Client: A site on this DUF523 domain-containing protein mixes oily side chains, charged arginines and backbone groups that need hydrogen bonds. How can a 66-residue minibinder accommodate them all?

The target is: MDAATGADDDRPSGPVPEGGAPFLMSACLAGTRCAYDGGAAKEEVAPAADARVRLVCPEVMGGLPTPRDRAEIVGGDGFDVLDGRARVLTQRGEDVTEEYLAGARRTLRIARATGAAGAVLQDYSPSCGCRQISDGTFRRNRVAGQGVTAALLLRNGFRVVAHHEYDASAPFPPDPATPRA

The starting binder is: MEKIKIEKAYEYFPNMISYEDFKKNFENGSTLDLVMPEDDPWYIFDPGKGTLTIIKDGKEKVYKIE

Modelled complex:
């Protein structure tokens, strides 16, 4: 089977053929300078040398520039944004909800197309936050919740791990309380 | 395999990564692939293989970066 040279539909129906399944990672965690302030993540992640990693930046993928105004979710968390109950606003009050949703959908498309095992995401961000996000007051207060991209991936059965939870020897360990998602 | 100059391949990723870092990843053969999707098309930079893949209308075209 020659998927590399064919015009194959990119369906997430099968496992990755060699070297284990890839995973997605927020590009800023690998030193890519795509964060809102034009820098990389303060806390970088070094994947295992043999890991197969697809770097993504959902905010840039949603059409936002680098650099850009800092944003927070207002009215809930990423699940509330997906359901139309909350918005993503910049600190100047600009509504960037559609850009965040587009980036999240594109990230999900990549996860499916590559057969990703999961995603290692930059926590605290309104897109990639997976344990905590800012509370929408623009004071950088952290509360439990998911960003828009993290929420969409979780809703669609993908594993999501925060950058500070990443373990190179077992990036996506089984969760005994949840079926393998 | 059709060829593409590295400067041309970079034009698909300018808000995602600097040219300096793009070139460094290409030269080092990094295993960290960079993906830039739009609704259609979307683009994959694979520095380990030295390729750019463009996927449009479900069709894939792969370029060797030089």

Consultant: We can compare binder replacements with the baseline, the best design so far. All structures and outcomes here are computed predictions about the interface, not measurements.

Client: What happens with V35Q and E38Q?

Consultant: The variant ranks lower, with no reliable placement on the target. In the baseline, binder V35 lies against target R54 and I110, while binder E38 makes a backbone hydrogen bond to target R109. Polar glutamine may suit the valine's greasy surroundings poorly.

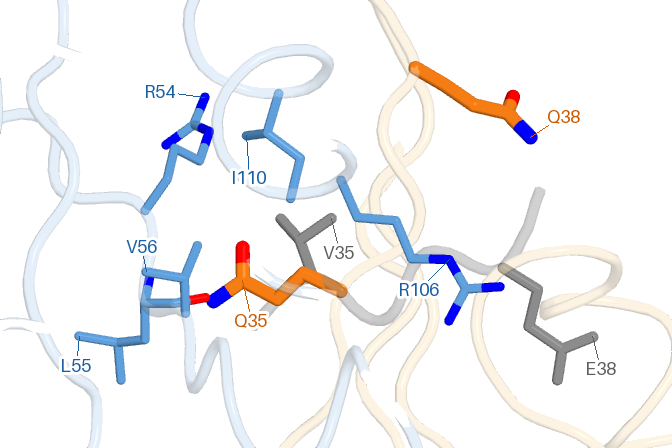
V35Q and E38Q near target R54, R106 and I110, with old side chains gray, new ones orange and target residues blue. Only one of the repeated predictions is pictured each time, with dashes for its possible hydrogen bonds; only those that persist from model to model count as bonds in the text.

Client: And K59N with V62K?

Consultant: That is predicted to be neutral, so the baseline stays. Neither strand position holds a lasting target contact before or after. The binder shifts, its D39 gaining a salt bridge to target R109 while packing against target L55 and I110 is reduced.

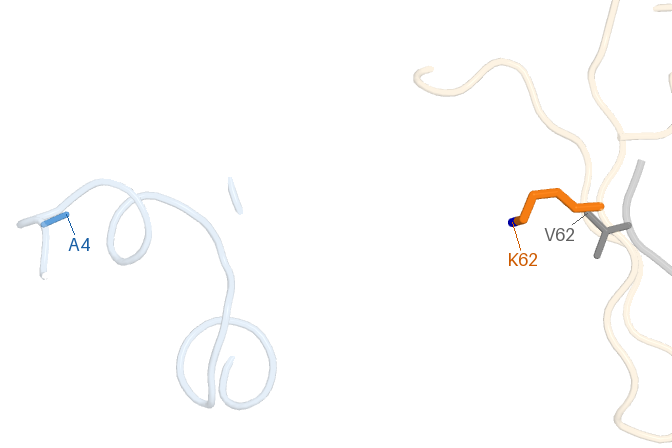
V62K with target A4.

Client: How about N15K and P37Y?

Consultant: They make a poorer predicted binder, whose position is uncertain. Binder N15 originally makes a backbone hydrogen bond to target T66, and binder P37 nestles against target M61, R106 and I110. Tyrosine may be too bulky for that loop.

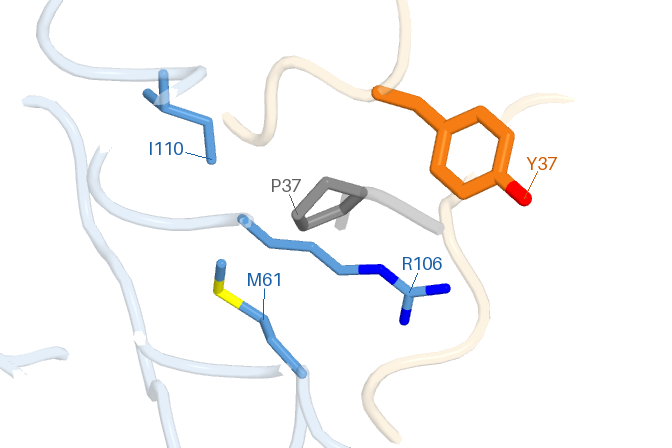
P37Y beside target M61, R106 and I110.

Client: What of N15T and M16V, in the first helix?

Consultant: The pair is predicted to be deleterious, leaving no dependable contacts. Binder M16 reaches target C57, V60 and M61 in the baseline. Valine is shorter, and both new residues branch near the backbone, which could unsettle the helix.

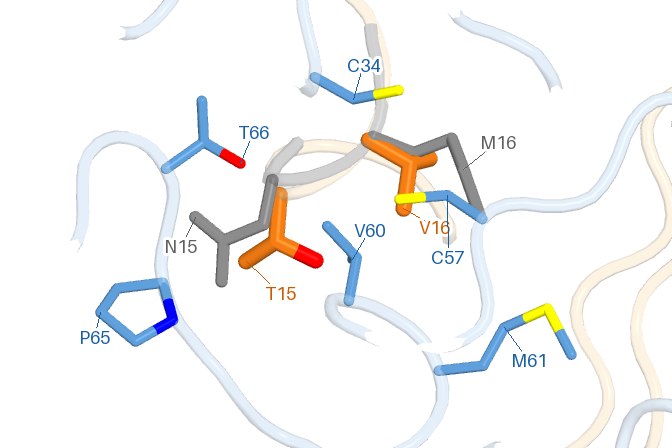
M16V and N15T overlaid on the baseline pose, near target C57, V60, M61 and T66.

Client: And M16V with E60L?

Consultant: This also ranks lower, without a clear binding arrangement. Binder E60 has no regular target partner, so losing methionine's reach is the likelier cause, though neither trial isolates it.

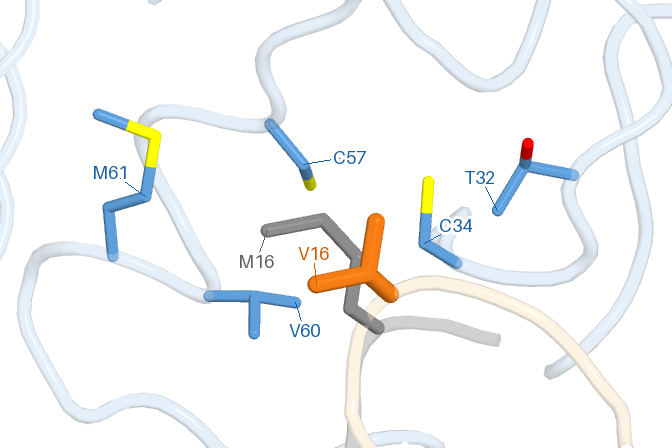
M16V near target C57, V60 and M61.

Client: What do D33V and V35A do?

Consultant: They are predicted to be damaging. Both original residues pair their strand backbone with target L55, and binder D33 forms a salt bridge with target R54. The new geometry is uncertain, but removing charge and nonpolar bulk together may cost too much.

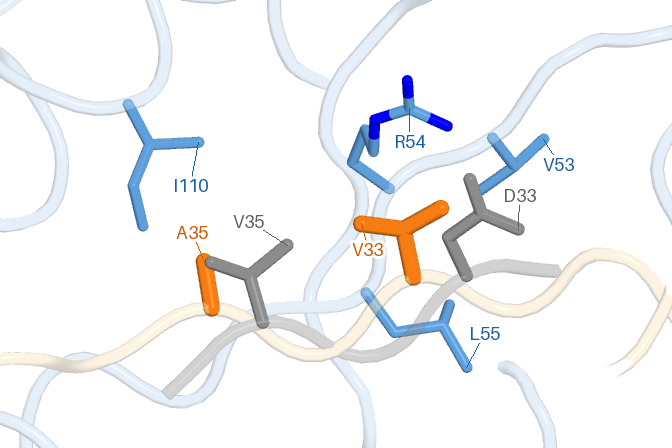
D33V and V35A overlaid on the baseline pose, with target V53, R54, L55 and I110.

Client: How do N15K, V35I and G58N fare?

Consultant: The result is a poorer predicted binder, with no trustworthy placement. Binder G58 lacks a steady contact, so I suspect lysine near target T66, or the larger isoleucine crowding target R54 and I110.

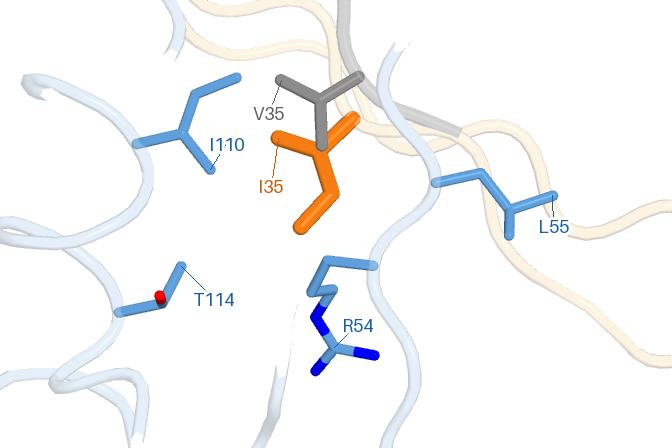
V35I among target R54, L55, I110 and T114.

Client: What about P14K, L34V and G48K?

Consultant: This ranks far higher and becomes the baseline. The binder shifts, with position 34 trading target L55 for M61. Binder M16, S30 and T31 gain contacts with target V56, L55 and R54, respectively, while some with target V53 and V60 disappear. Binder K48 only grazes target A49, and binder K14 has no stable partner. The new seating may explain the gain, but no single replacement can claim it.

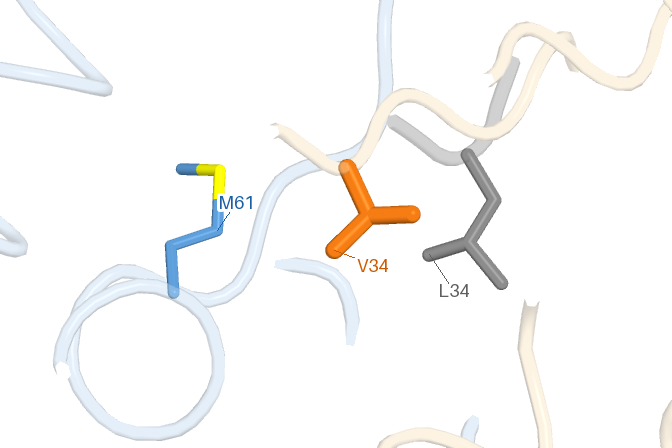
L34V beside target M61, with the old binder overlaid on the new pose.

Client: From there, what about S30A and V34L?

Consultant: They are predicted to be strongly deleterious, and the fit becomes unclear. In the baseline, binder S30 rests on target V53 and L55, and binder V34 on target M61. Either the loop or the strand could be disturbed.

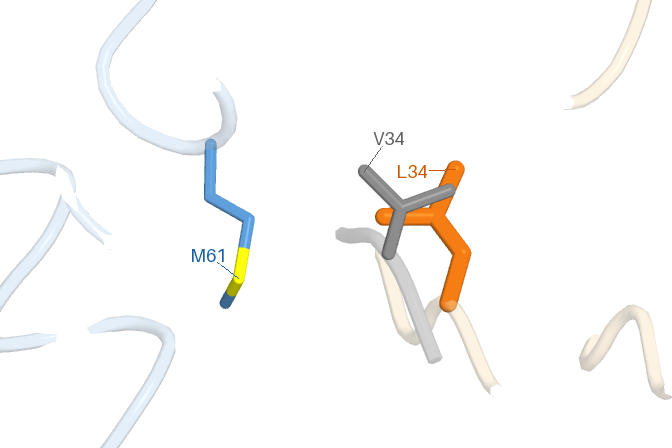
V34L beside target M61.

Client: And P37Y with I44W?

Consultant: That gives a much poorer predicted binder, lacking a credible placement. Binder P37 meets target R106 beforehand, and binder I44 just brushes target R54. Two large aromatics may not fit, or the loop may need proline's rigidity.

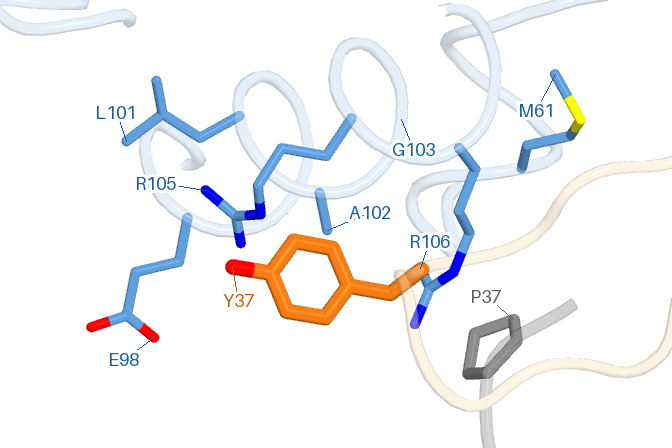
P37Y overlaid on the baseline pose, near target M61, A102 and R106.

Client: What follows from S18A, D21G and V34K?

Consultant: The design ranks far lower, with its contacts unresolved. Binder S18 only skims target R33, but D21G removes a salt bridge to that arginine, and V34K puts charge where valine meets target M61. Either loss could matter.

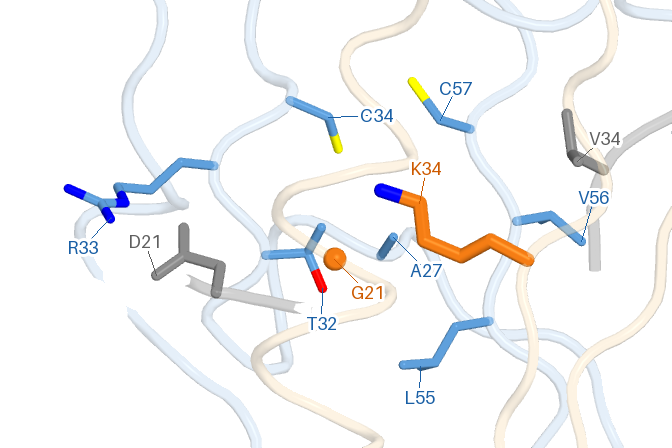
D21G and V34K overlaid on the baseline pose, with target R33, L55 and C57.

Client: And D21E with V34L?

Consultant: This is a better predicted binder and the new baseline. Binder E21 keeps the salt bridge to target R33, adding packing and a hydrogen bond to its backbone, plausibly through glutamate's longer reach. Binder L34 still meets target M61, so leucine itself may not explain the result with S30A.

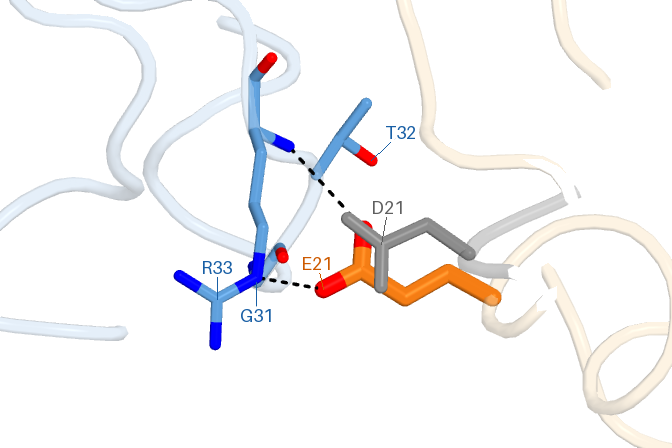
D21E near target G31, T32 and R33.

Client: How do N15Y and M36E compare?

Consultant: They are predicted to be severely damaging, with no reliable complex. A charge replaces binder M36 against oily target V60, and a large ring replaces binder N15 beside target T66. Both are plausible mismatches.

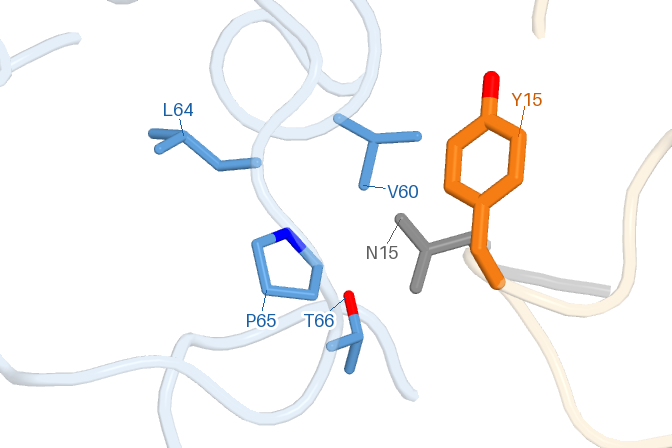
N15Y overlaid on the baseline pose, near target V60, P65 and T66.

Client: What about N15R, E21D and S30I?

Consultant: That combination ranks far lower. Binder R15 loses the hydrogen bond to target T66 and makes only glancing contacts. Binder D21 keeps just the salt bridge to target R33, and binder I30 touches target L55 but not V53. Binder M36 also leaves target V60, so several losses may add up.

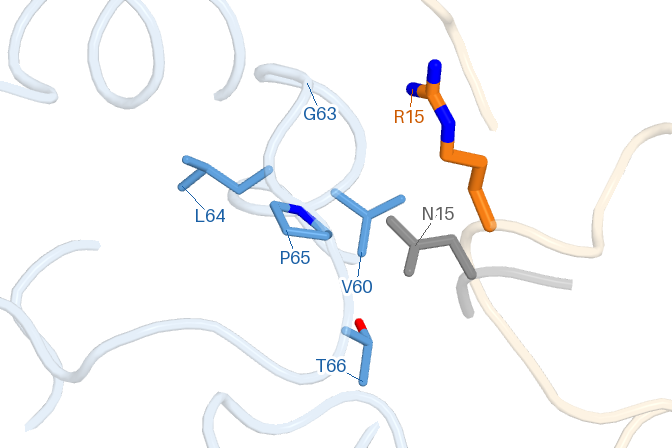
N15R near target V60, G63 and T66.

Client: And N15L with E21Y?

Consultant: A much poorer predicted binder results, its position unresolved. Tyrosine cannot reproduce glutamate's salt bridge to target R33, and leucine may sit less well than asparagine beside target T66.

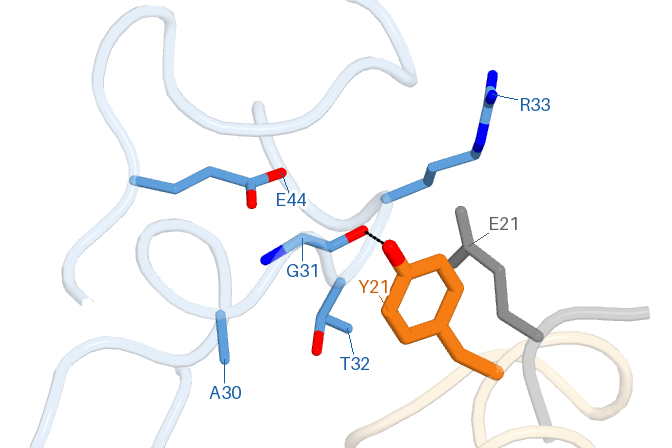
E21Y near target T32, R33 and E44.

Client: What do S30I and D33V do?

Consultant: They are predicted to be highly advantageous, and both enter the baseline. Binder I30 lies against target P47 and L55, where serine meets V53 and L55. Binder V33 gives up the salt bridge to target R54 but keeps its packing on target R54 and I110 and its backbone bond to target L55. Valine favors strands and may suit those nonpolar surfaces. Binder M36 also gains target M61, and binder D40 a salt bridge to target R109. Each replacement appears in an earlier, lower-ranking trial, so context seems to matter.

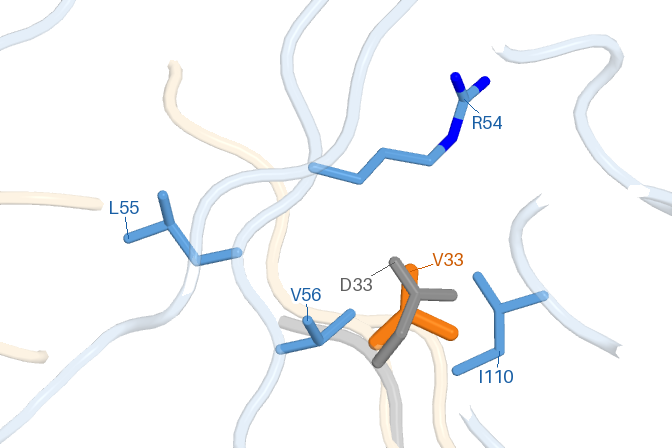
D33V with target R54, L55, V56 and I110.

Client: How about N15R and M36D?

Consultant: These are predicted to be strongly deleterious, with no dependable placement. Binder N15 and M36 both touch target V60 in the baseline, and the methionine also covers target M61. Short, charged aspartate probably serves that patch badly, and arginine may add crowding.

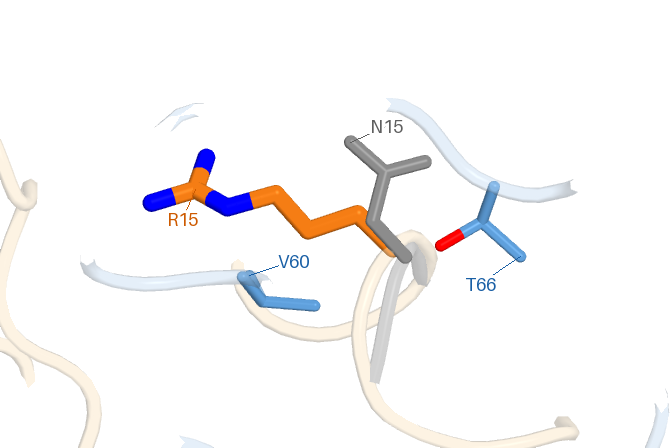
N15R overlaid on the baseline pose, beside target V60 and T66.

Client: And P37L with W42I?

Consultant: The pair ranks far lower, and its contacts are uncertain. Binder W42 spans target I110 and A113, which the smaller isoleucine may not manage. Losing proline could also loosen the loop beside target R106.

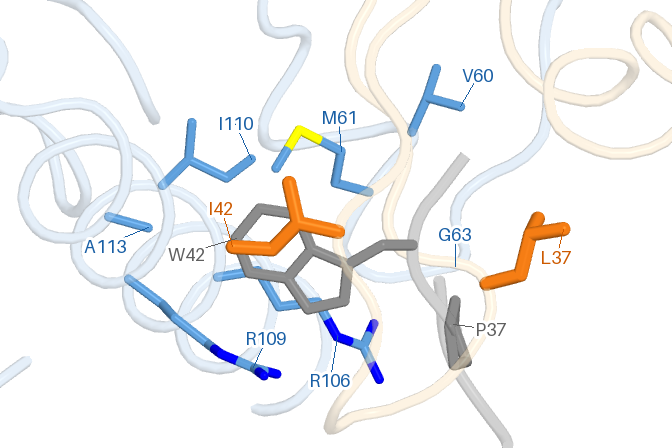
W42I and P37L near target R106, R109, I110 and A113.

Client: Which design ranks highest overall?

Consultant: The one carrying P14K, D21E, S30I, D33V and G48K, a far better predicted binder than the start, with a confidently modelled interface.

Its sequence is: MEKIKIEKAYEYFKNMISYEEFKKNFENGITLVLVMPEDDPWYIFDPKKGTLTIIKDGKEKVYKIE

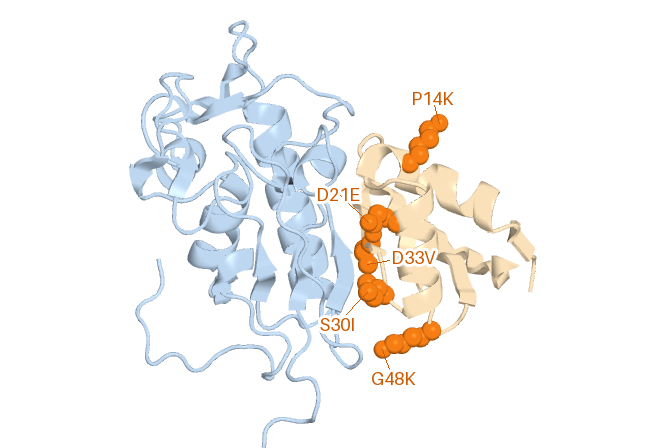
The whole final complex, with the target pale blue, the binder pale orange and side chains that differ from the start as orange spheres.

Client: So what does this target want?

Consultant: The predictions favor a largely nonpolar stretch whose backbone, at binder T31 and V33, pairs with target L55. Binder I30 and L32 cover that leucine, binder V33 and V35 meet target I110, and binder L34 and M36 cover target V60 and M61. Around these, they favor binder M16's long side chain by target C57, compact P37 by target R106, broad W42 over target I110 and A113, and acidic D40 by target R106 and R109.

Binder N15 looks worth keeping beside target T66, since every trial replacing it ranks lower, though always with other changes. Binder E21 is less certain: it arrives engaging target R33 but ends near the like-charged target E44. The predictions argue against charge at binder positions 34 and 36, bulk at 37, and smaller side chains at 16 and 42, all inferred from combined replacements.